Q: The target is Exosporium protein C from Bacillales, with this sequence: MATLVTGPIENNISGGSRPTQQVSIQIVNSDPTNTSTVLIQGYVLNRTRALYVLQSVSLNPGQVFSQMYFADLNGFEFVFTTSGTAANSTEVSVWGKSSSGQLVTAHRIVLHELTTTAT

The starting minibinder is: GVKSVLIYRDENGNLVAKLRDENGKIVMQVIMDENGKVLKAEISENKEDRKEFVEMLKEILENPEKFGLEKTDPETKEKILEYLKKLKKILQ

A model of the two together, with the target as the first chain:
Amino acid sequence: MATLVTGPIENNISGGSRPTQQVSIQIVNSDPTNTSTVLIQGYVLNRTRALYVLQSVSLNPGQVFSQMYFADLNGFEFVFTTSGTAANSTEVSVWGKSSSGQLVTAHRIVLHELTTTAT
Amino acid sequence: GVKSVLIYRDENGNLVAKLRDENGKIVMQVIMDENGKVLKAEISENKEDRKEFVEMLKEILENPEKFGLEKTDPETKEKILEYLKKLKKILQ
Repeated sequence: MATLVTGPIENNISGGSRPTQQVSIQIVNSDPTNTSTVLIQGYVLNRTRALYVLQSVSLNPGQVFSQMYFADLNGFEFVFTTSGTAANSTEVSVWGKSSSGQLVTAHRIVLHELTTTAT
Repeated sequence: GVKSVLIYRDENGNLVAKLRDENGKIVMQVIMDENGKVLKAEISENKEDRKEFVEMLKEILENPEKFGLEKTDPETKEKILEYLKKLKKILQ
């Protein structure tokens, strides 16, 4: 089991719109025989930390999962918890995308692992 | 079978539940406004899809800390739990 986080991402209006309009994720299970599960939690950061995405995804061996979430928000944070036999072979990437679907270079999102279990 | 259970708040503040099968098709969708009024309900006639969804809802309601509900603000936690209870009732 691993917990991967984006940390808080600022997305305030700049030049008439928020740079990131959608959050795009990719998940791959590279294990040849075992399954994994990913729990996805998305939070709106607007004076509070409010859960707005809760998703559980099962990935078969070799499977790729892609999802986009609404992110026209002043701030957001995503948390990914991988579990199951293939948890250590399951990888996640997160990207900000503009309204035109282009990658938002200023919001290059790098996940980092939390070593502390939530209480 | 079910591949994905997604519950989220859309851009209009509505609570949306979507259930996707292994092909990525939405097999169930329920949309409620902030007051719990059902705006849309597309419920699978497949009993196994409904059962799987109900079991996931039960797991969340019984173990809210496991699903991040302890990490959100209290008002949002209460709204999500109430939505899940109504959704479970609709599916049963």

A: All structures and binding effects here are computed predictions, and none is a laboratory measurement.

Q: The first round makes T72I in a binder loop, where Thr72 hydrogen-bonds to the backbone of target Arg49 and Leu51 and rests against Leu51. I need a binder at least as good as the starting one. Does this clear that bar?

A: No, it is predicted to fall far short, with no reliable bound pose. Isoleucine lacks the hydroxyl that probably anchors this loop.

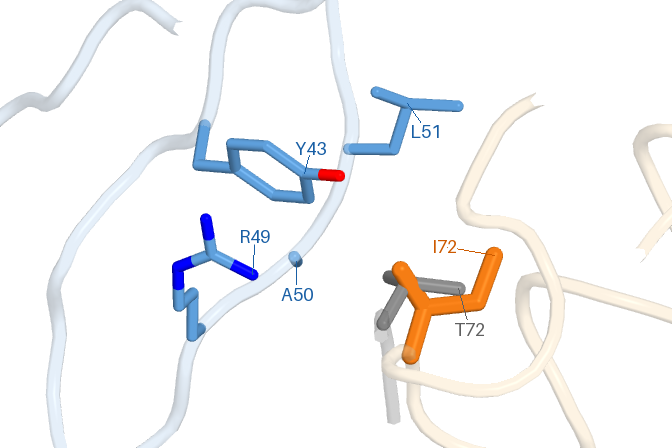
T72I near target Tyr43, Arg49, Ala50 and Leu51, with the old side chain gray, the new one orange and the target's residues blue. Each close-up shows one of several predicted models, with close polar atoms joined by dashes; the discussion ignores those that don't recur across predictions.

Q: I7D changes the binder's first strand, where Ile7 pairs backbone to backbone with target Leu54. Is weaker binding predicted?

A: Yes, much weaker binding is predicted, and the complex becomes uncertain. Aspartate could make the same backbone bond, but it favors strands poorly and may put a charge in greasy surroundings.

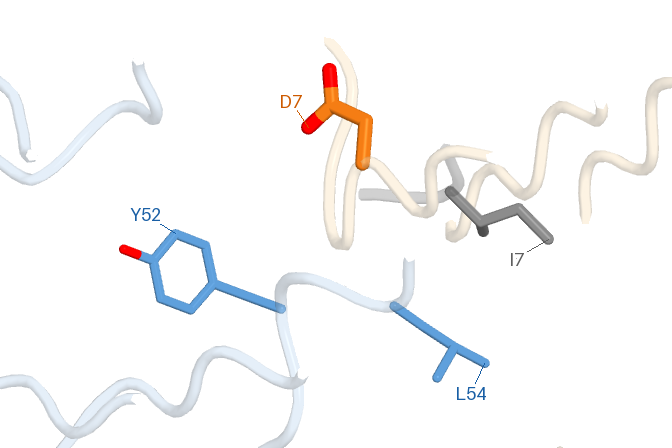
I7D beside target Tyr52 and Leu54.

Q: On the same strand, Ser4 hydrogen-bonds to target Gln55. Is S4P expected to enhance or reduce affinity?

A: It is expected to reduce it sharply. No dependable pose emerges. Proline removes both the hydroxyl and the backbone NH, and probably distorts the pairing strand.

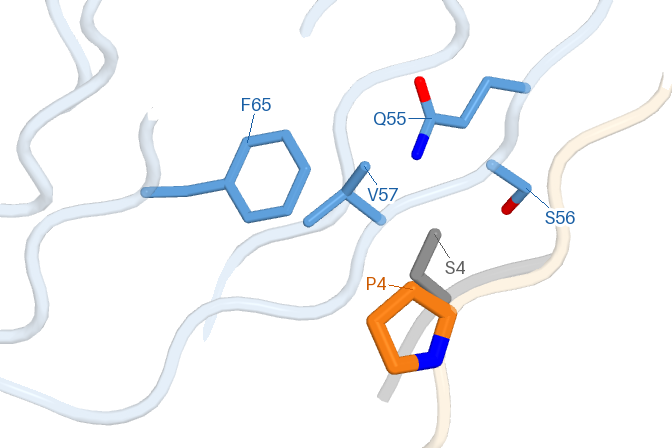
S4P with target Gln55, Ser56, Val57 and Phe65.

Q: Next come K71Y and T76R together. The binder's loop residue Lys71 lies against target Tyr43 and bonds through its backbone to Arg49, while Thr76, in the second helix, touches target Ala50. Is the pair an upgrade?

A: No, it's a large predicted downgrade, without a trustworthy pose. Either bulkier side chain might crowd this end of the interface, but their effects can't be separated.

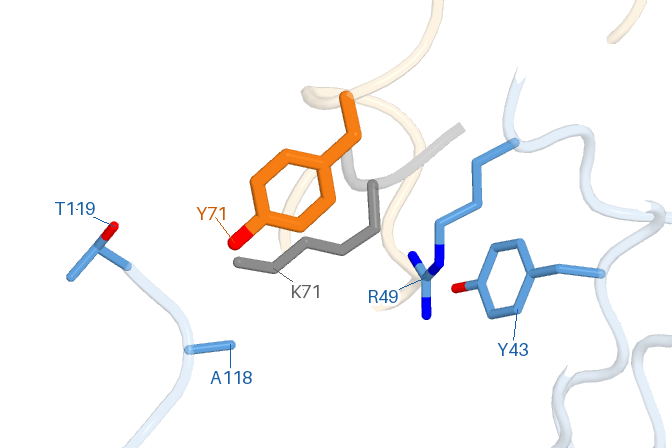
K71Y near target Tyr43 and Arg49.

Q: The binder's loop residue Leu69 only grazes target Leu51. Does L69H at least match the running best, still the starting design?

A: No, it is predicted to fall well short, and its placement on the target is unclear. So slight a contact doesn't explain this. Perhaps leucine supports the loop's shape in a way the more polar histidine cannot.

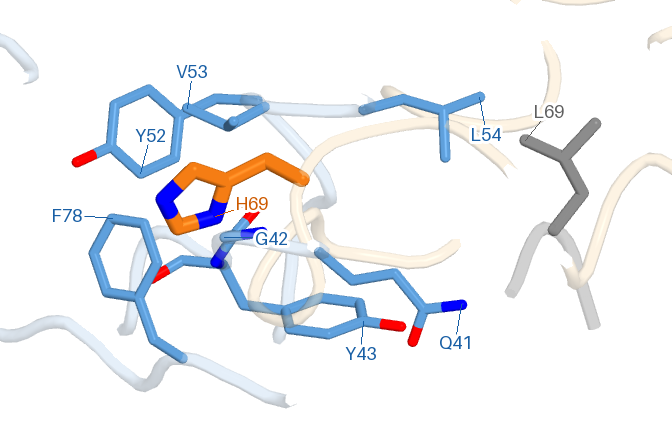
L69H near target Gln41, Tyr43, Tyr52 and Leu54.

Q: Val5, in the binder's first strand, shares a backbone hydrogen bond with target Ser56. Is the V5I variant predicted to bind less well?

A: No, better binding is predicted, and V5I becomes the running best. Ile5 keeps the bond and also presses against Ser56. Its extra carbon likely fills a little space while preserving the branched shape that strands favor.

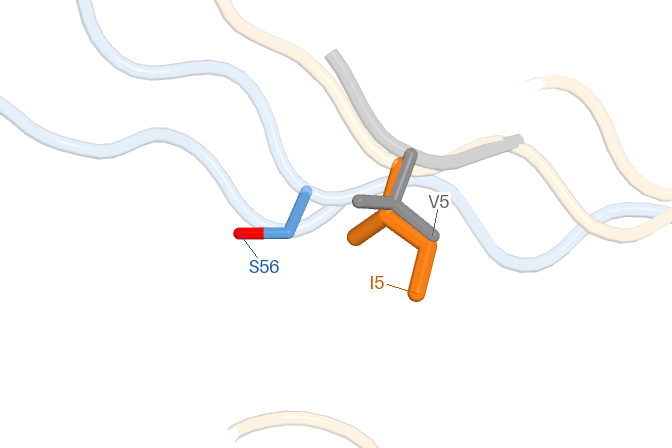
V5I beside target Ser56.

Q: Now V2S is combined with K71Y. Val2, near the binder's N-terminus, sits against target Gln63 and Phe65, and Lys71 has its backbone bond to target Arg49. Is the expected effect on affinity up or down?

A: Steeply down, with no convincing pose predicted. Serine probably gives up nonpolar contact with Phe65, but K71Y has appeared in two losing pairs, so the cause could lie at either site.

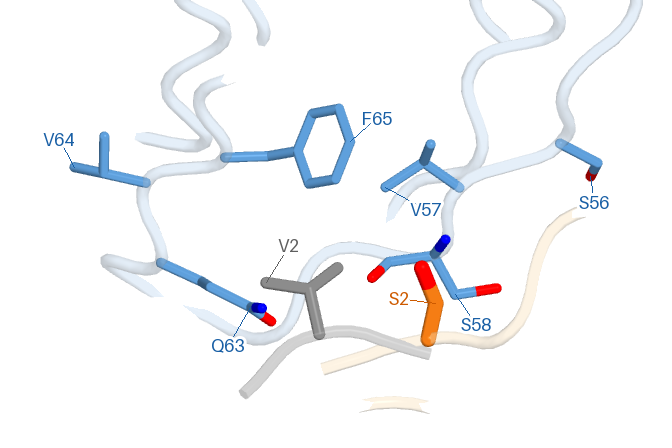
V2S near target Val57, Gln63, Val64 and Phe65.

Q: In the running best, the binder's Ser4 nestles against target Val57. Is S4H an upgrade?

A: No, it's a major downgrade in the prediction, which finds no settled complex. A ring may be too large for the space serine occupies.

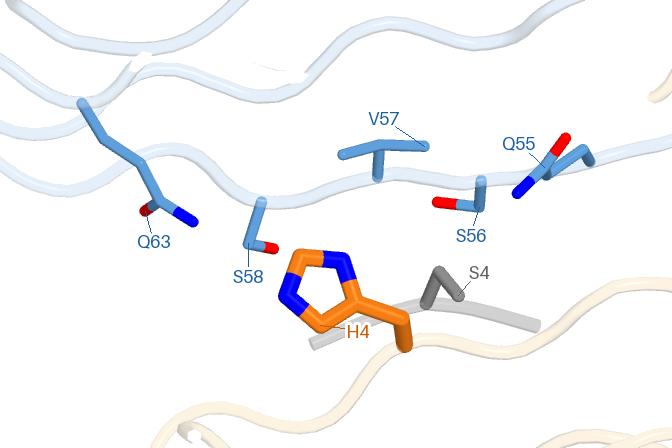
S4H with target Gln55, Ser56, Val57 and Ser58.

Q: This round pairs Y8V with F67A. The binder's strand residue Tyr8 leans on target Val53, and its loop residue Phe67 covers target Leu39 and Leu54. Does the variant hold level with the running best?

A: No, it is predicted to land far below. Val8 still touches Val53. Ala67 keeps Leu54 and gains a backbone bond to target Gln41, but leaves Leu39. The binder's Gly1 and Val2 also lose their contacts with target Gln63 and Phe65, respectively. Uncovering the leucine patch is a plausible cause, though neither edit is tested alone.

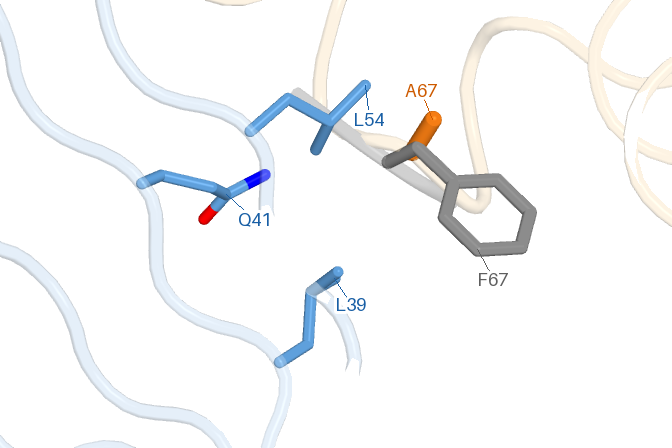
F67A beside target Leu39, Gln41 and Leu54.

Q: What about R9I with M28L? The binder's Arg9 pairs with the backbone of target Tyr52 and lies against that residue. Met28, in the third strand, has no lasting target contact. Is weaker binding expected?

A: No, stronger binding is expected, and both edits carry forward. Ile9 keeps both Tyr52 contacts, Leu28 makes no steady contact, and the binder's Leu69 now settles against target Leu51. Isoleucine may suit the strand and the neighboring aromatic ring, or Leu28 may improve the binder's own packing.

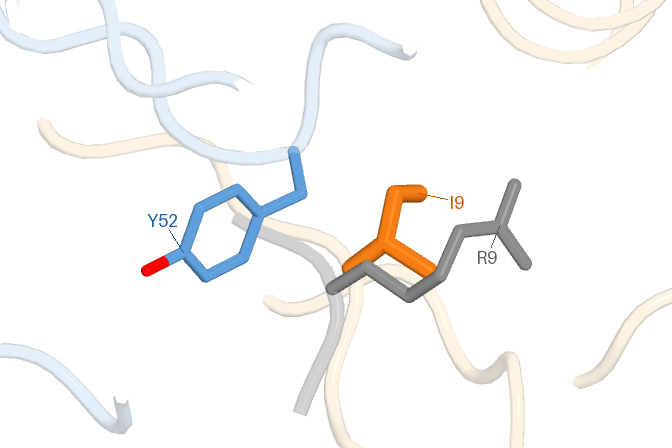
R9I beside target Tyr52.

Q: The binder's Ser4 now both bonds to target Gln55 and touches Val57. Is S4K expected to enhance or reduce affinity?

A: A large reduction is expected, again with no reliable pose. With proline, histidine and lysine all losing, this site seems to want a small, strand-compatible side chain, perhaps with a hydroxyl.

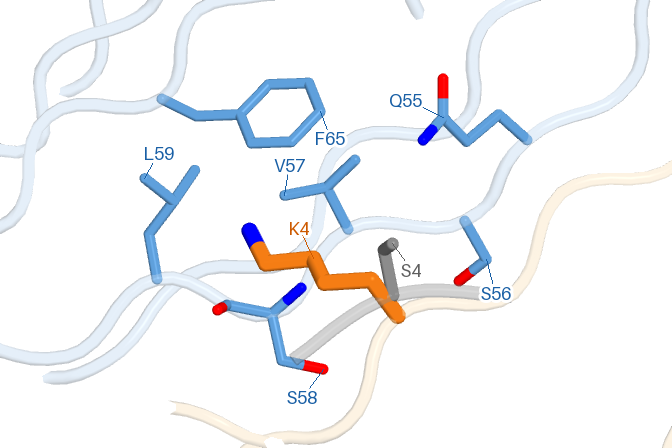
S4K with target Gln55, Ser56, Val57 and Phe65.

Q: K3R and L6V both alter the binder's first strand. Lys3 pairs backbones with target Ser58, and Leu6 rests on target Gln55. Are they an upgrade?

A: No, they're a large predicted downgrade. Arg3 loses the backbone bond and only brushes target Val57 and Ser58, while Val6 still meets Gln55. New contacts from the binder's Val2 to target Gln63, and from its Phe67 backbone to target Gln41, don't compensate. The strand's end may be fraying, through either edit.

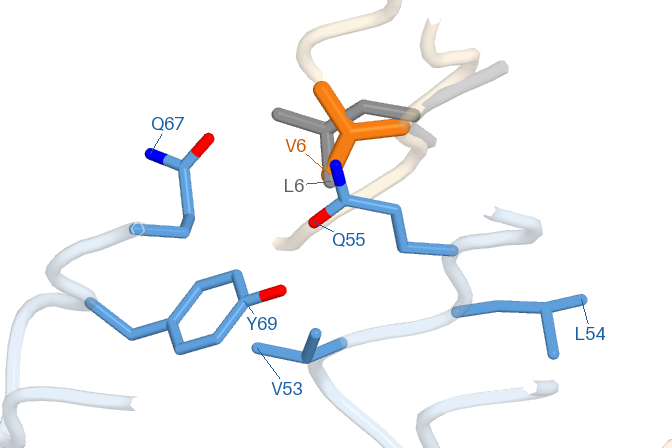
L6V near target Val53, Leu54 and Gln55.

Q: Next are T72F and D73Q. The binder's Thr72 bonds to the backbone of target Arg49 and Leu51, while Asp73 touches target Thr48 and pairs backbones with Arg49. Does this variant measure up to the running best?

A: No, it is predicted to miss by a wide margin, with no credible pose. Losing the threonine hydroxyl again fits the first round, although Gln73 may contribute.

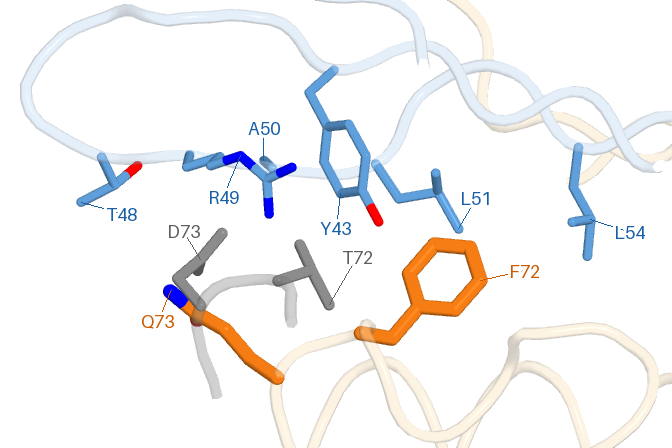
T72F and D73Q near target Thr48, Arg49, Ala50 and Leu51.

Q: Y8K replaces the binder tyrosine that leans on target Val53. Is poorer binding predicted?

A: No, better binding is predicted, making this the running best. Lys8 only skims target Tyr52 and Val53. The binder's Met56, in the first helix, now reaches target Ser56, and Phe67 gains a backbone bond to target Gln41, while Gly68 loses one to target Tyr43. Lysine's own contacts don't explain the gain, but removing the ring may let the binder reseat itself.

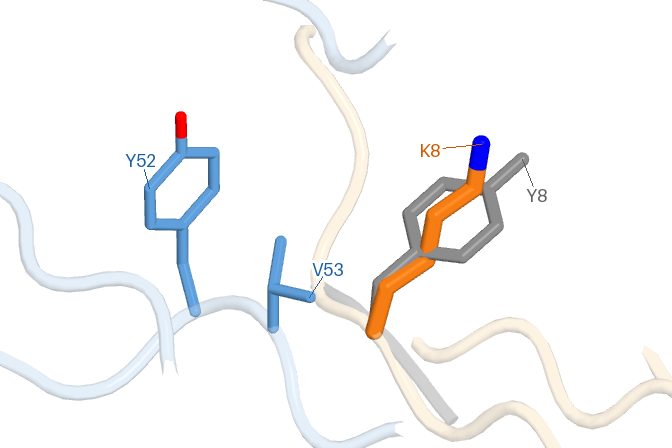
Y8K beside target Tyr52 and Val53.

Q: Now V2P comes with I80W. The binder's Val2 touches target Phe65, and Ile80, in the second helix, touches target Leu51. Is the pair expected to raise or lower affinity?

A: It is expected to raise it, and both edits are kept. Pro2 spreads across target Gln63, Val64 and Phe65. Trp80 hydrogen-bonds to the backbone of target Leu51 and covers Leu51, Tyr52 and Leu54. The binder's Ser4 regains its bond to target Gln55, though Gly1 and Phe67 lose theirs to target Gln63 and Gln41. Proline may stiffen the terminus, and tryptophan offers a broad nonpolar face plus an NH donor. Either could account for the gain.

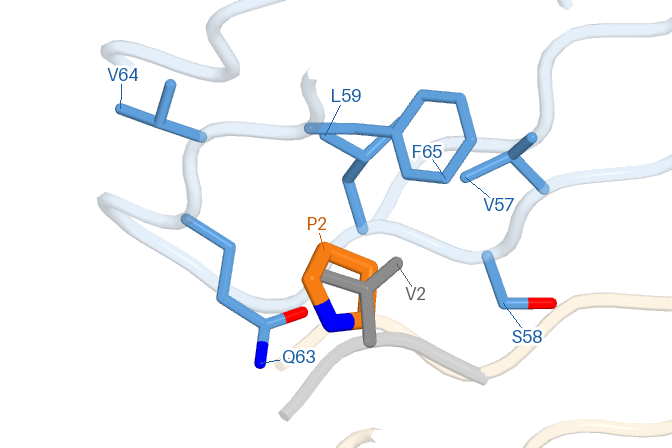
V2P near target Gln63, Val64 and Phe65.

Q: L6V returns, this time with F67L. The binder's Leu6 rests on target Gln55, and Phe67 spans target Leu39 and Leu54. Is this an upgrade?

A: No, it's a predicted downgrade. Val6 keeps Gln55, and Leu67 keeps Leu39 and adds a backbone bond to target Gln41, but loses Leu54. The binder's Pro2, Ser4 and Met56 also lose contacts with target Val64, Gln55 and Ser56, respectively. Leucine may be too small to bridge the patch, though L6V is common to two losing pairs.

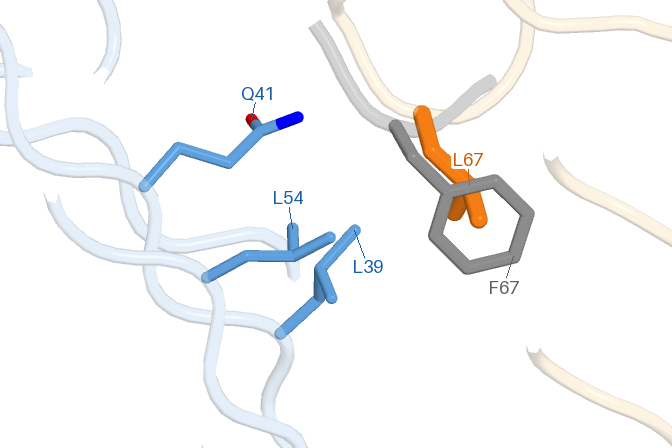
F67L beside target Leu39, Gln41 and Leu54.

Q: K71I and T72I change the binder loop where Lys71 bonds to target Arg49, and Thr72 to Arg49 and Leu51. Does the result at least equal the running best?

A: No, it is predicted to fall short, though less severely than earlier Thr72 variants. Both isoleucines merely graze Arg49, and the binder's Asp73 loses its backbone bond there, while Phe67 gains one to target Gln41. The loop appears to loosen without the hydroxyl, and the intervening edits may help preserve a bound pose.

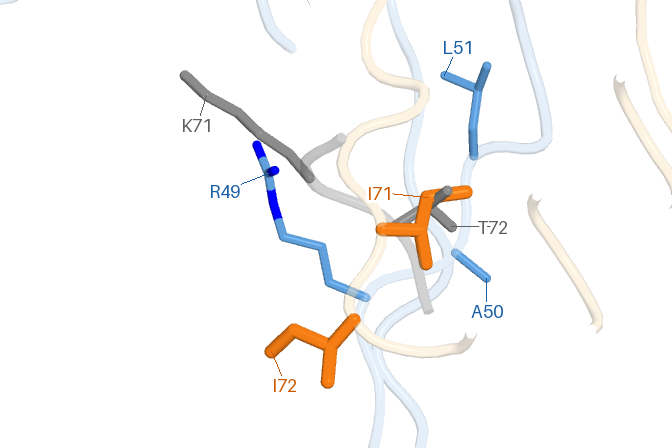
K71I and T72I near target Arg49, Ala50 and Leu51.

Q: F67Y adds a hydroxyl to the binder ring covering target Leu39 and Leu54. Is weaker binding expected?

A: No, comparable binding is expected, and the running best keeps phenylalanine. Tyr67 covers both leucines, although the binder's Met56 slips off target Ser56. The ring seems to be what counts, with no evident benefit from the hydroxyl.

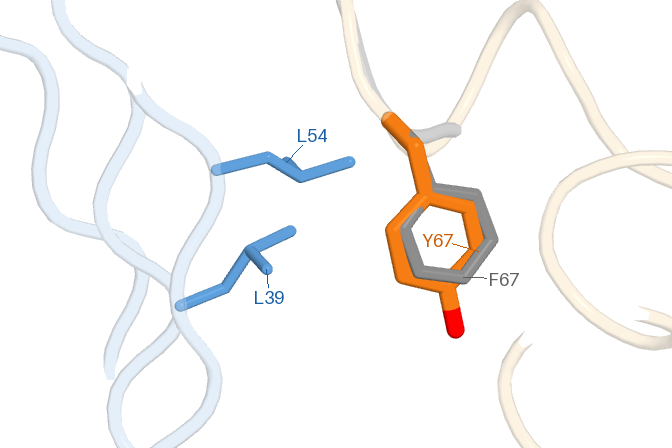
F67Y beside target Leu39 and Leu54.

Q: Which design is best overall?

A: The one carrying V2P, V5I, Y8K, R9I, M28L and I80W. It has a confidently modelled interface and is predicted to bind far better than the starting design. Its sequence is: GPKSILIKIDENGNLVAKLRDENGKIVLQVIMDENGKVLKAEISENKEDRKEFVEMLKEILENPEKFGLEKTDPETKEKWLEYLKKLKKILQ

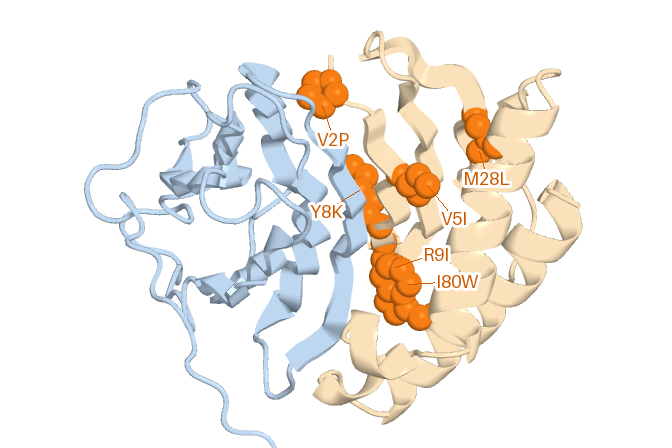
The final complex, with the target pale blue, the binder pale orange and the side chains that differ from the start as orange spheres.

Q: What does this target want from a binder?

A: The predictions favor a strand that pairs binder positions 3, 5, 7 and 9 with the backbone of target Ser58, Ser56, Leu54 and Tyr52. Isoleucine suits 5, 7 and probably 9, and small serine suits 4, beside target Gln55 and Val57. Position 8 does better with lysine than tyrosine.

They also favor nonpolar cover around that strand: an aromatic ring at binder position 67 over target Leu39 and Leu54, and leucine at 69 by target Leu51. Proline at 2 against target Phe65 and tryptophan at 80 over target Leu51, Tyr52 and Leu54 are favored as a pair. The binder's loop is best left with Thr72, whose hydroxyl holds the backbone of target Arg49 and Leu51.

The predictions argue against proline or bulk at binder position 4, aspartate at 7, histidine at 69 and nonpolar replacements at 72. Shrinking 67, shortening 6 and putting tyrosine at 71 also look unfavorable, though those edits appear only in combination.